Client: The target is a transferase from the Bacteroidota/Chlorobiota group, possibly one domain of it.
Target sequence: MKRLIPSFIKKLIWQFYLRIKHGRNNKIGRGVVFSKDFISGNNCKIGENTIIGTGVRIGNNVKIGSNCRLEKIEIDDNSHIEGGVIISGFGGGYITIGKECYIGINNILDRSNTITIGDFVHIAGPSTGIWTHSSAGMCLNSIPLADKTEDYRPTSPVFIESNAYIGGNCTIYPGVTIGHHSIVAPNSAVSKDVEPWTMVGGVPAKVIKSLKIKTDAE
Starting binder, our first baseline: SKSGKYSTDLGDDNDAYVDFMADAFSEKELLEFKKMAMKKYKNNKEALETIQELYDEAMRRKQ

Predicted starting complex, target first:
């Protein structure tokens, strides 16, 4: 080709690609890099400079902010991922996020093992980490970083049940289940399961109060 | 693309756009793009020439 492609033709190429290969009314920002296996529904938005790695599937009306690093994740309808959300980890874990969820800005999801998030879950940002592995055993036993022996780098899944709320600047430990309709107060380190309808907080997190609804008419 | 990924920011690189189109679209979809784009810009001779060149180069790279 003898001359540069005009910006309006570049835009037309991308609009056509989105219409043919993805759902309708999708918008993808500048500088987005995405794997060819990316699947989306309708009415989605992806912010600038986000990287979509392999194994990403999103439903309808999903919003993903700018500067995210996503891979091996399924996000169901009407969920929002704010900017700067990073998926990390070395294992073969996968992340599922249900409908109507909110994942706040600058949070980290460690997929070394599986993370399962139900419907209507809010994880506030910034700086909440959902961790599914620990390397503490490596350093305590002087295991070199190049050594891939998994005995010293255990992984365990995390489950966050529907309607749970997790505040910003929290640490969720590997193997923890956050019960449905529970609240994790901001700045908490959760090393044990949280029962449904329970508010916990602190370092380490402890029960603050019951959230159970009284049923006086029964 | 070279990494199994696409980028929405290919800059001012005509070959990158042609490679993207050849990889991302079937021959039928390339023809559909050409027909749609030429109809939209039917009164813009420079655009029509560019659209034809894009189509021809992308088809050639598909074999």
């Amino acid at each position: 080709m003898k001359r540069l492609i005009p910006s309006f033709i570049k835009k037309l190429i991308w609009q056509f690609y989105l219409r043919i290969k993805h759902g309708r009314n999708n918008k993808i920002g500048r500088g987005v890099v995405f794997s060819k296996d990316f699947i989306s529904g309708n009415n989605c938005k992806i912010g600038e400079n986000t990287i979509i790695g392999t194994g990403v599937r999103i439903g309808n009306n999903v919003k993903i902010g700018s500067n995210c690093r996503l891979e091996k994740i399924e996000i169901d309808d009407n969920s929002h991922i704010e900017g700067g959300v990073i998926i990390s980890g070395f294992g073969g874990g996968y992340i599922t996020i249900g409908k109507e969820c909110y994942i706040g800005i600058n949070n980290i999801l460690d997929r070394s093992n599986t993370i399962t998030i139900g419907d209507f879950v809010h994880i506030a940002g910034p700086s909440t980490g959902i961790w599914t592995h620990s390397s503490a055993g490596m350093c305590l036993n002087s295991i070199p970083l190049a050594d891939k022996t998994e005995d010293y780098r255990p992984t365990s899944p995390v489950f966050i049940e529907s309607n749970a709320y997790i505040g910003g600047n929290c640490t969720i430990y590997p193997g923890v289940t956050i019960g449905h309709h529970s609240i994790v107060a901001p700045n908490s380190a959760v090393s044990k399961d949280v029962e449904p309808w329970t508010m916990v907080g602190g370092v380490p997190a402890k029960v603050i109060k019951s959230l159970k609804i009284k049923t006086d008419a029964e | 693309s070279k990494s199994g990924k696409y980028s929405t920011d290919l800059g001012d690189d005509n070959d990158a756009y042609v490679d993207f189109m050849a990889d991302a679209f079937s021959e039928k979809e390339l023809l559909e793009f050409k027909k749609m784009a030429m109809k939209k810009y039917k009164n813009n001779k420079e655009a029509l020439e560019t659209i034809q060149e894009l189509y021809d180069e992308a088809m050639r790279r598909k074999q």
Nothing here is measured in a lab: the structures are computed, and each effect is called from how a structure prediction model scores the interface. Does the binder bind the target better with tyrosine in place of Phe20 and phenylalanine in place of Glu29?

Consultant: No, it is predicted to bind much worse, so the baseline stays as it is. In the baseline, Phe20 on the binder's first helix lies against the target's Ile13, Trp14 and Tyr17. Glu29, on the second helix, touches the target's Ile20 and forms a salt bridge with its Lys21. With both swaps, the model no longer settles on a reliable way of docking, so there are no new contacts to read. A likely reason is that one swap puts a polar hydroxyl into a greasy patch while the other discards a useful charge, but the pair can't be separated here.

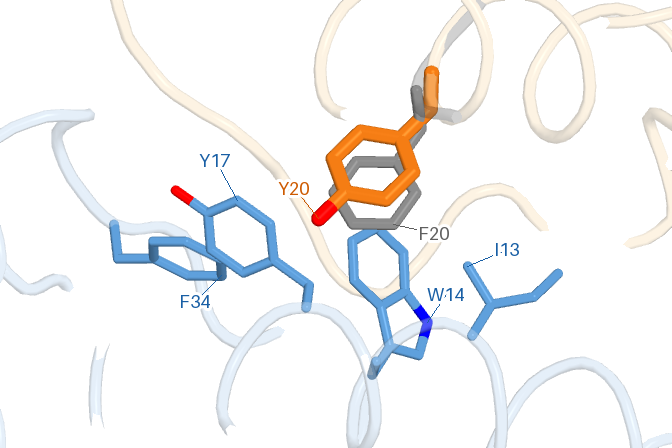
Tyrosine in place of Phe20, with the old side chain in gray, the new one in orange and the target's Ile13, Trp14, Tyr17 and Phe34 in blue. In every panel, a dashed line is a polar contact in that particular model; some don't hold up in repeat predictions, and the text doesn't count them.

Client: Where does the mutant with asparagine in place of Asp23 land relative to the baseline?

Consultant: Below it, by the model's reckoning, so Asp23 stays. This first-helix residue forms a salt bridge with the target's Lys36. Asn23 holds no lasting contact with the target. The probable cause is charge: asparagine is close to aspartate in size but neutral, so it can't pair with the lysine in the same way.

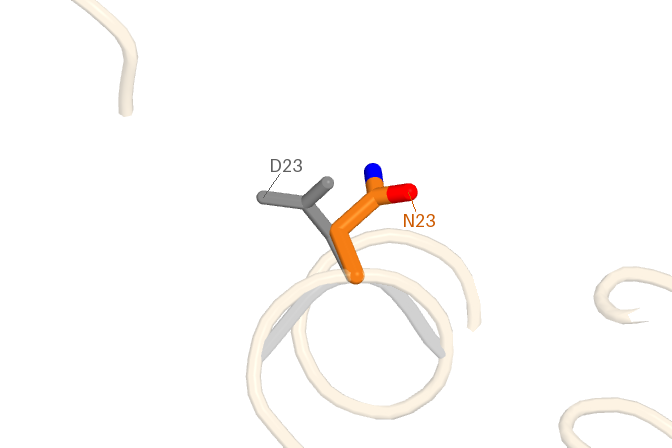
Asparagine in place of Asp23, with the old binder laid onto the new pose; no target residue is close enough to be drawn.

Client: How should the mutant with phenylalanine in place of Leu10 be ranked against the baseline in binding the target?

Consultant: Below the baseline, as predicted, and Leu10 is kept. Leu10 sits in the loop before the first helix and only grazes the target's Trp14. Phe10 keeps no steady contact at all, and nearby Asn14 loses its touch on the target's Leu4. Perhaps the bulkier ring fits poorly here; the contacts lost are too small to settle it.

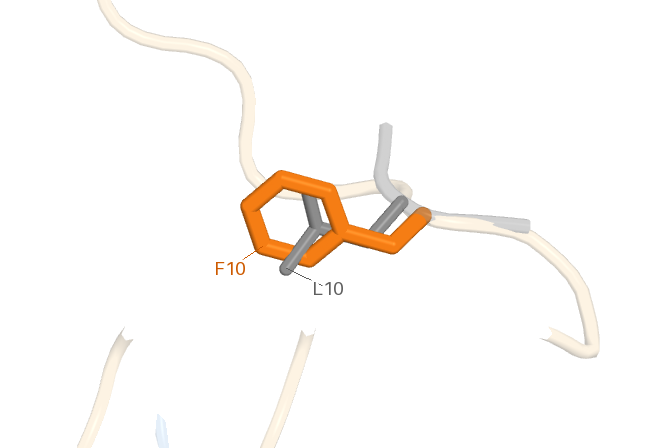
Phenylalanine in place of Leu10, with the old binder laid onto the new pose; no target residue is close enough to be drawn.

Client: What does proline in place of Ala37 do to the binder's affinity for the target?

Consultant: Nothing meaningful; predicted affinity holds steady, and the baseline is unchanged. Ala37, on the second helix, has only a glancing contact with the target's Leu12, and Pro37 has no steady one. Two neighbors also slip: Asn14 leaves the target's Leu4, and Met36 leaves Leu12. The flat result may simply reflect how little Ala37 contributes. Proline often disturbs helices, so the tolerance is worth noting but not worth relying on.

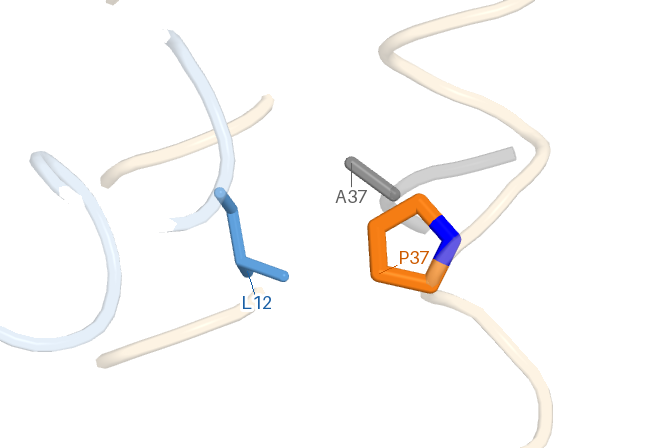
Proline in place of Ala37, near the target's Leu12.

Client: What verdict would you give aspartate in place of Glu29 for binding the target?

Consultant: Neutral; predicted binding is flat, and Glu29 remains in the baseline. Asp29 still touches the target's Ile20 but loses the salt bridge to Lys21. Elsewhere, the binder's Phe25 gains contact with the target's Ile13 while Asn14 loses Leu4. Aspartate is shorter with the same charge, which may be why the bridge goes while the rest of the site holds.

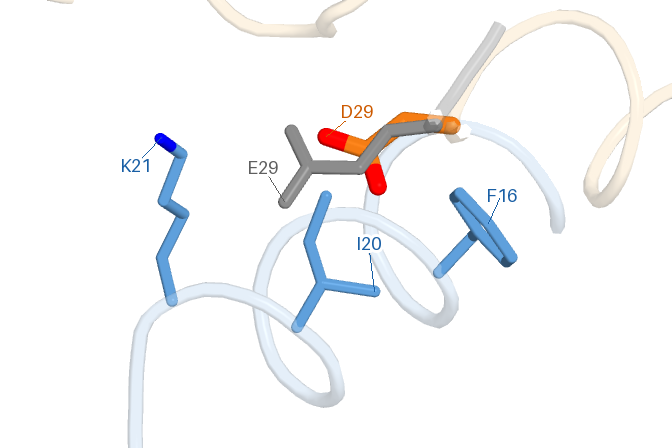
Aspartate in place of Glu29, with the target's Phe16, Ile20 and Lys21.

Client: Does the binder bind the target better with methionine in place of Ala24 and threonine in place of Glu57?

Consultant: No, the prediction is worse, and neither swap is carried forward. Ala24, on the first helix, sits against the target's Tyr17, and its backbone hydrogen bonds to Lys21. Met24 keeps both and adds Lys36. Position 57, on the third helix, skims the target's Met1 before and after. The losses are elsewhere: Lys5 leaves the target's Phe34, Tyr6 leaves Tyr17 and Asp12 leaves Leu4, against small gains by Thr8, Val18 and Glu49. One reading is that the longer methionine crowds its neighbors, though the swaps were not tested apart.

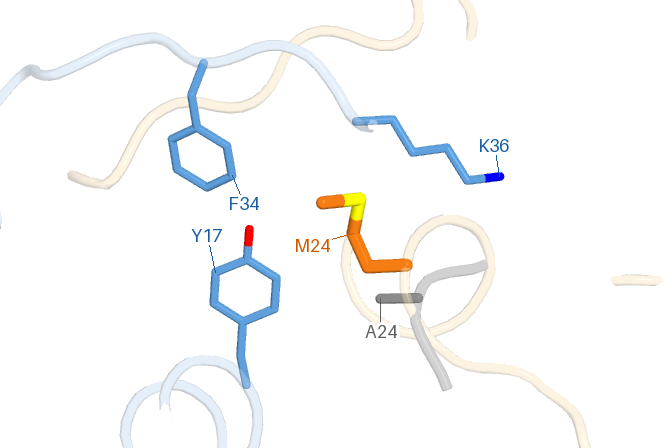
Methionine in place of Ala24, with the target's Tyr17, Phe34 and Lys36.

Client: Where does the mutant with valine in place of Thr50 land relative to the baseline?

Consultant: Above it, in the model's ranking, so Val50 joins the baseline. Thr50, on the third helix, touches the target's Ile9. Val50 instead meets Arg3, Ile5 and Pro6, while its neighbor Ile51 takes up the contact with Ile9. Valine is about threonine's size but wholly nonpolar, which probably suits this largely greasy stretch better.

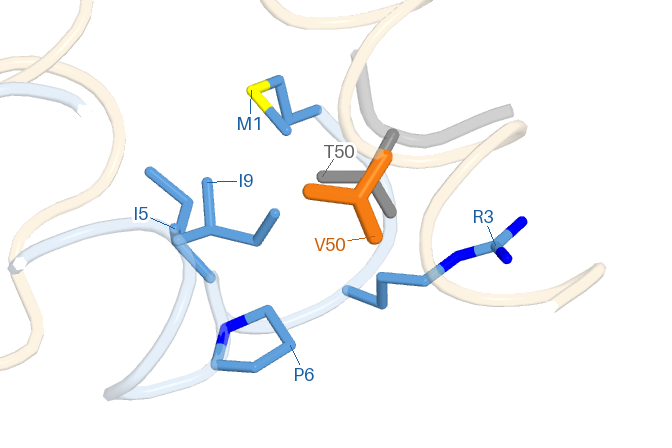
Valine in place of Thr50, with the target's Met1, Arg3, Ile5, Pro6 and Ile9.

Client: How should the mutant with arginine in place of Glu32 and tyrosine in place of Phe33 be ranked against the baseline?

Consultant: Below the baseline, on the prediction, so both original residues stay. On the second helix, Glu32 touches the target's Phe16 and forms a salt bridge with its Arg19. Arg32 keeps the first contact but loses the bridge. Tyr33 touches the same Leu12, Ile13 and Phe16 that Phe33 did. Thr8 also leaves the target's Ile28, and Ile51 leaves Ile9. Putting a positive charge near Arg19 is a plausible culprit, but the added hydroxyl at 33 can't be ruled out.

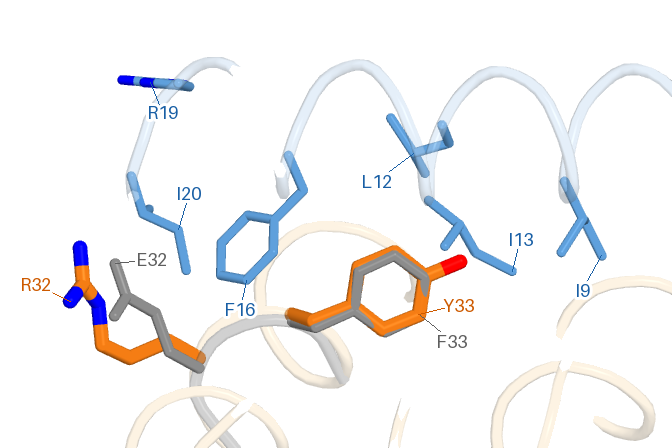
Tyrosine in place of Phe33 and arginine in place of Glu32, with the target's Ile9, Leu12, Ile13, Phe16, Arg19 and Ile20.

Client: What does methionine in place of Tyr6 do to the binder's affinity for the target?

Consultant: It lowers it a great deal, according to the model, and Tyr6 stays. Tyr6 lies on the binder's short strand, against the target's Tyr17, Phe34 and Lys36, with a backbone-to-backbone hydrogen bond to Phe34. Met6 keeps all of these. Around it, though, Lys5 loses Phe34, Asp9 loses Arg30, and the Asp23 salt bridge to Lys36 disappears. The missing aromatic ring may matter, since the direct contacts alone don't account for so large a drop.

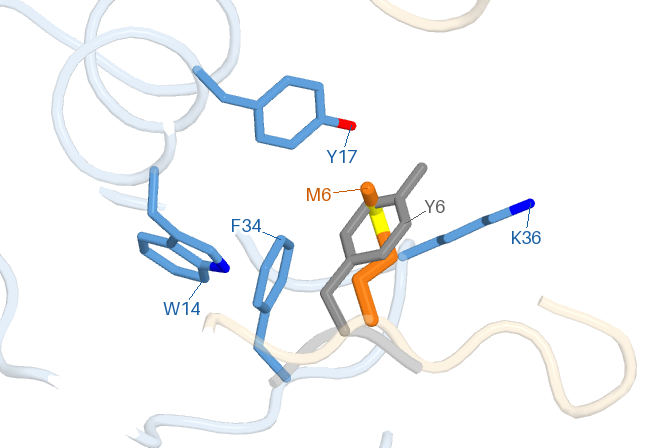
Methionine in place of Tyr6, with the target's Trp14, Tyr17, Phe34 and Lys36.

Client: What verdict would you give tyrosine in place of Lys5 for binding the target?

Consultant: Favourable; predicted binding goes up, and Tyr5 joins Val50 in the baseline. Lys5, also on the strand, lies along the target's Val33, Phe34 and Ser35. Tyr5 touches the same three, and the only listed loss is Asp9's contact with Arg30. The gain may come from an aromatic ring covering this mostly nonpolar strand better than a charged, flexible lysine.

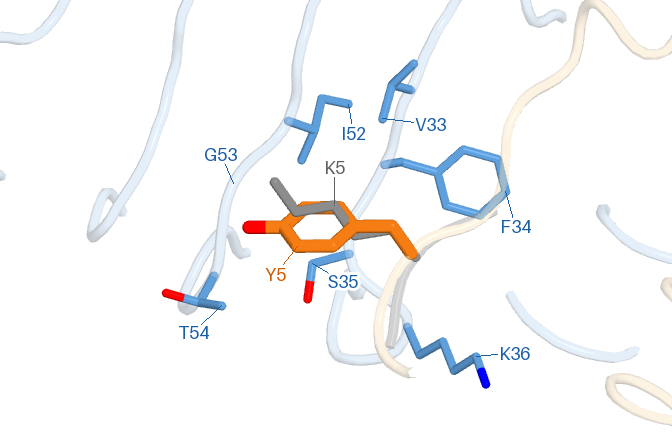
Tyrosine in place of Lys5, with the target's Val33, Phe34, Ser35, Lys36, Ile52, Gly53 and Thr54.

Client: Does the binder bind the target better with valine in place of Tyr6 and tryptophan in place of Glu46?

Consultant: No, it is predicted to be much worse, and neither swap is kept. Val6 retains the backbone bond to the target's Phe34 and the contacts with Phe34 and Lys36, but trades Tyr17 for Trp14. Trp46, on the third helix, gains Arg3, Pro6 and Phe8, where Glu46 only brushed Arg3. So added contacts don't rescue this mutant. Loss of the ring at position 6 is the likelier cause, given the methionine result there, but the pair leaves doubt.

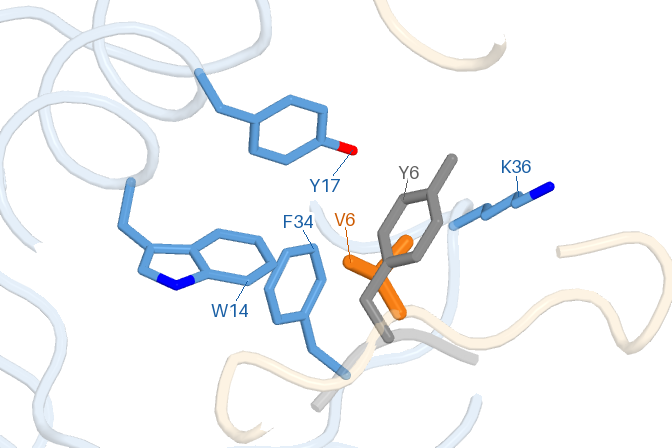
Valine in place of Tyr6, with the target's Trp14, Tyr17, Phe34 and Lys36.

Client: Where does the mutant with asparagine in place of Asp12 and leucine in place of Asn14 land relative to the baseline?

Consultant: Above it, as modelled, so both swaps join the baseline. Asp12, in the loop before the first helix, has a salt bridge with the target's Lys10. Asn12 hydrogen bonds to Lys10 instead and gains a backbone-to-backbone bond with Ile5. Asn14, at the start of the helix, touches Met1 and Ile5, and its side chain bonds to the backbone of Arg3 and Ile5. Leu14 touches Arg3 and bonds to it backbone to backbone. Glu53 and Leu54 both leave Met1. The new backbone bonds may offset what is lost, but the contacts don't show which swap helps.

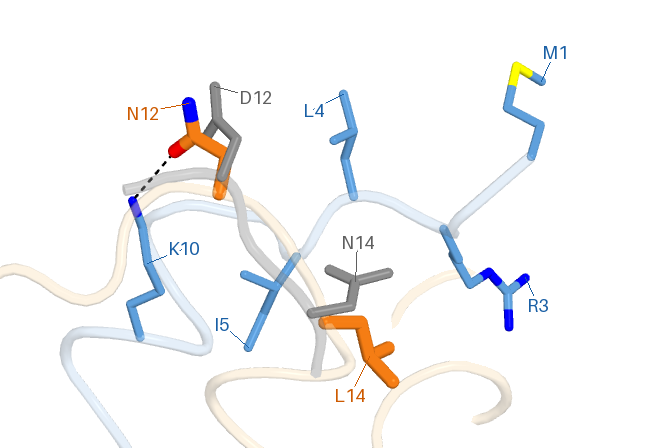
Leucine in place of Asn14 and asparagine in place of Asp12, with the target's Met1, Arg3, Leu4, Ile5 and Lys10.

Client: How should the mutant with tyrosine in place of Thr8 be ranked against the baseline?

Consultant: Far below the baseline, in the prediction, so Thr8 stays. This loop residue touches the target's Trp14 and Ile28, and its side chain hydrogen bonds to the backbone of Gly29, Gly31 and Val32. Tyr8 still touches Trp14 and Ile28, adds Val32, and keeps the backbone-to-backbone bond with Val32, but all the side-chain bonds are gone. Tyrosine has a hydroxyl too, so its much greater size is the likely problem.

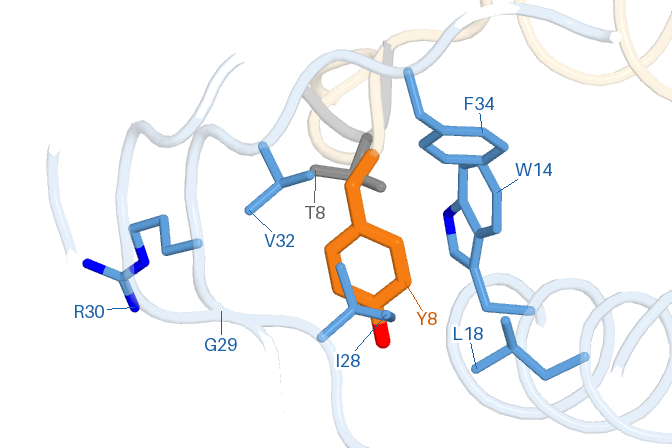
Tyrosine in place of Thr8, with the target's Trp14, Leu18, Ile28, Gly29, Arg30, Val32 and Phe34.

Client: What does valine in place of Phe25 do to the binder's affinity for the target?

Consultant: Nothing meaningful; computed affinity holds steady, and Phe25 stays. Phe25, in the loop after the first helix, rests against the target's Phe16, Tyr17 and Lys21. The smaller Val25 meets them only lightly, and Ala24 loses its backbone bond to Lys21. New contacts, Leu14 with Ile5, Met21 with Phe16 and Leu54 with Ile13, may make up the difference.

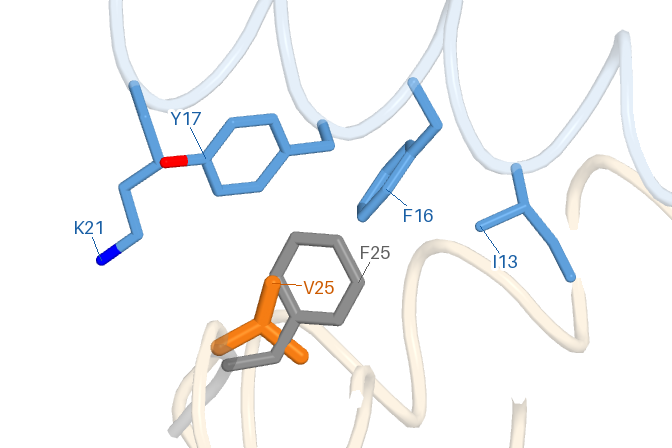
Valine in place of Phe25, with the target's Ile13, Phe16, Tyr17 and Lys21.

Client: What verdict would you give serine in place of Met36 for binding the target?

Consultant: Neutral; predicted binding is flat, and Met36 stays. On the second helix, Met36 covers the target's Leu12 and Phe16, while the small, polar Ser36 has only a slight touch on Phe16. Losing that greasy contact would normally be expected to cost something, and the contacts don't explain why it doesn't.

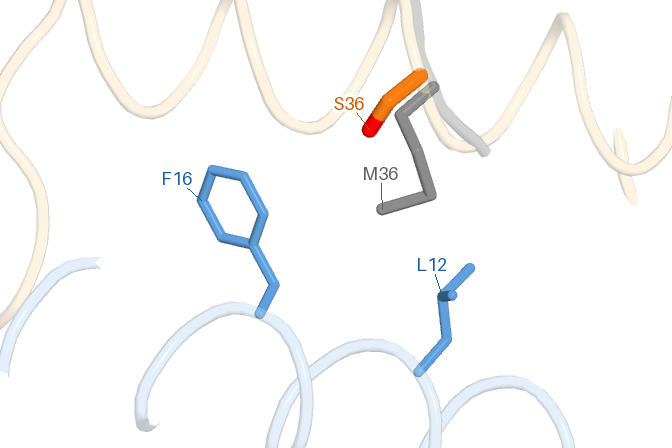
Serine in place of Met36, with the target's Leu12 and Phe16.

Client: Which design is the overall best, then?

Consultant: The baseline carrying Tyr5, Asn12, Leu14 and Val50, which is predicted to bind far better than the starting binder.
Best design: SKSGYYSTDLGNDLDAYVDFMADAFSEKELLEFKKMAMKKYKNNKEALEVIQELYDEAMRRKQ

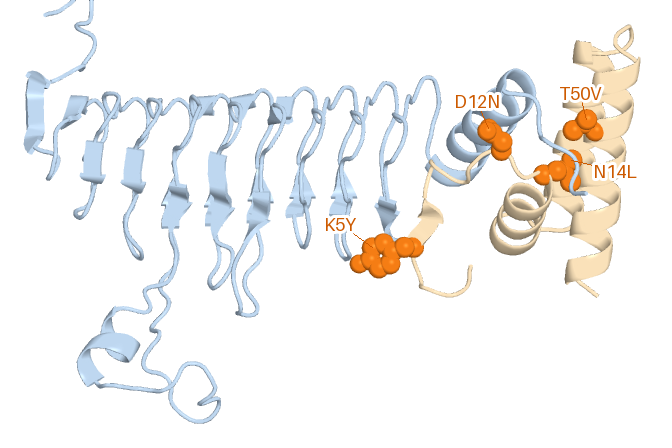
The whole final complex, with the target in pale blue, the binder in pale orange and the side chains that differ from the start as orange spheres.

Client: What does this target want from a binder?

Consultant: On the strand, the predictions favor tyrosine at 5, along the target's Val33 to Ser35, and tyrosine at 6; methionine there fares much worse, as does valine tested alongside Trp46. At 8, they favor threonine, small and able to hydrogen bond to the target's loop backbone, over bulky tyrosine. At 23, they favor an acid facing Lys36, and at 10, leucine over phenylalanine.

On the third helix, valine at 50 suits the greasy stretch around Ile5, Pro6 and Ile9. Asn12 and Leu14 are favored only as a pair. Keeping Phe20, Ala24, Glu32 and Phe33 is the cautious choice, since changes there did worse only in combination. Glu29 can become aspartate without predicted loss, while phenylalanine there was tried only alongside Tyr20. Positions 25, 36 and 37 look tolerant of the single swaps tried.

Avoid removing the charge at 23, adding bulk at 8, or giving up the ring at 6. And don't judge by contacts alone: Met6 keeps its own and is still predicted to bind much worse.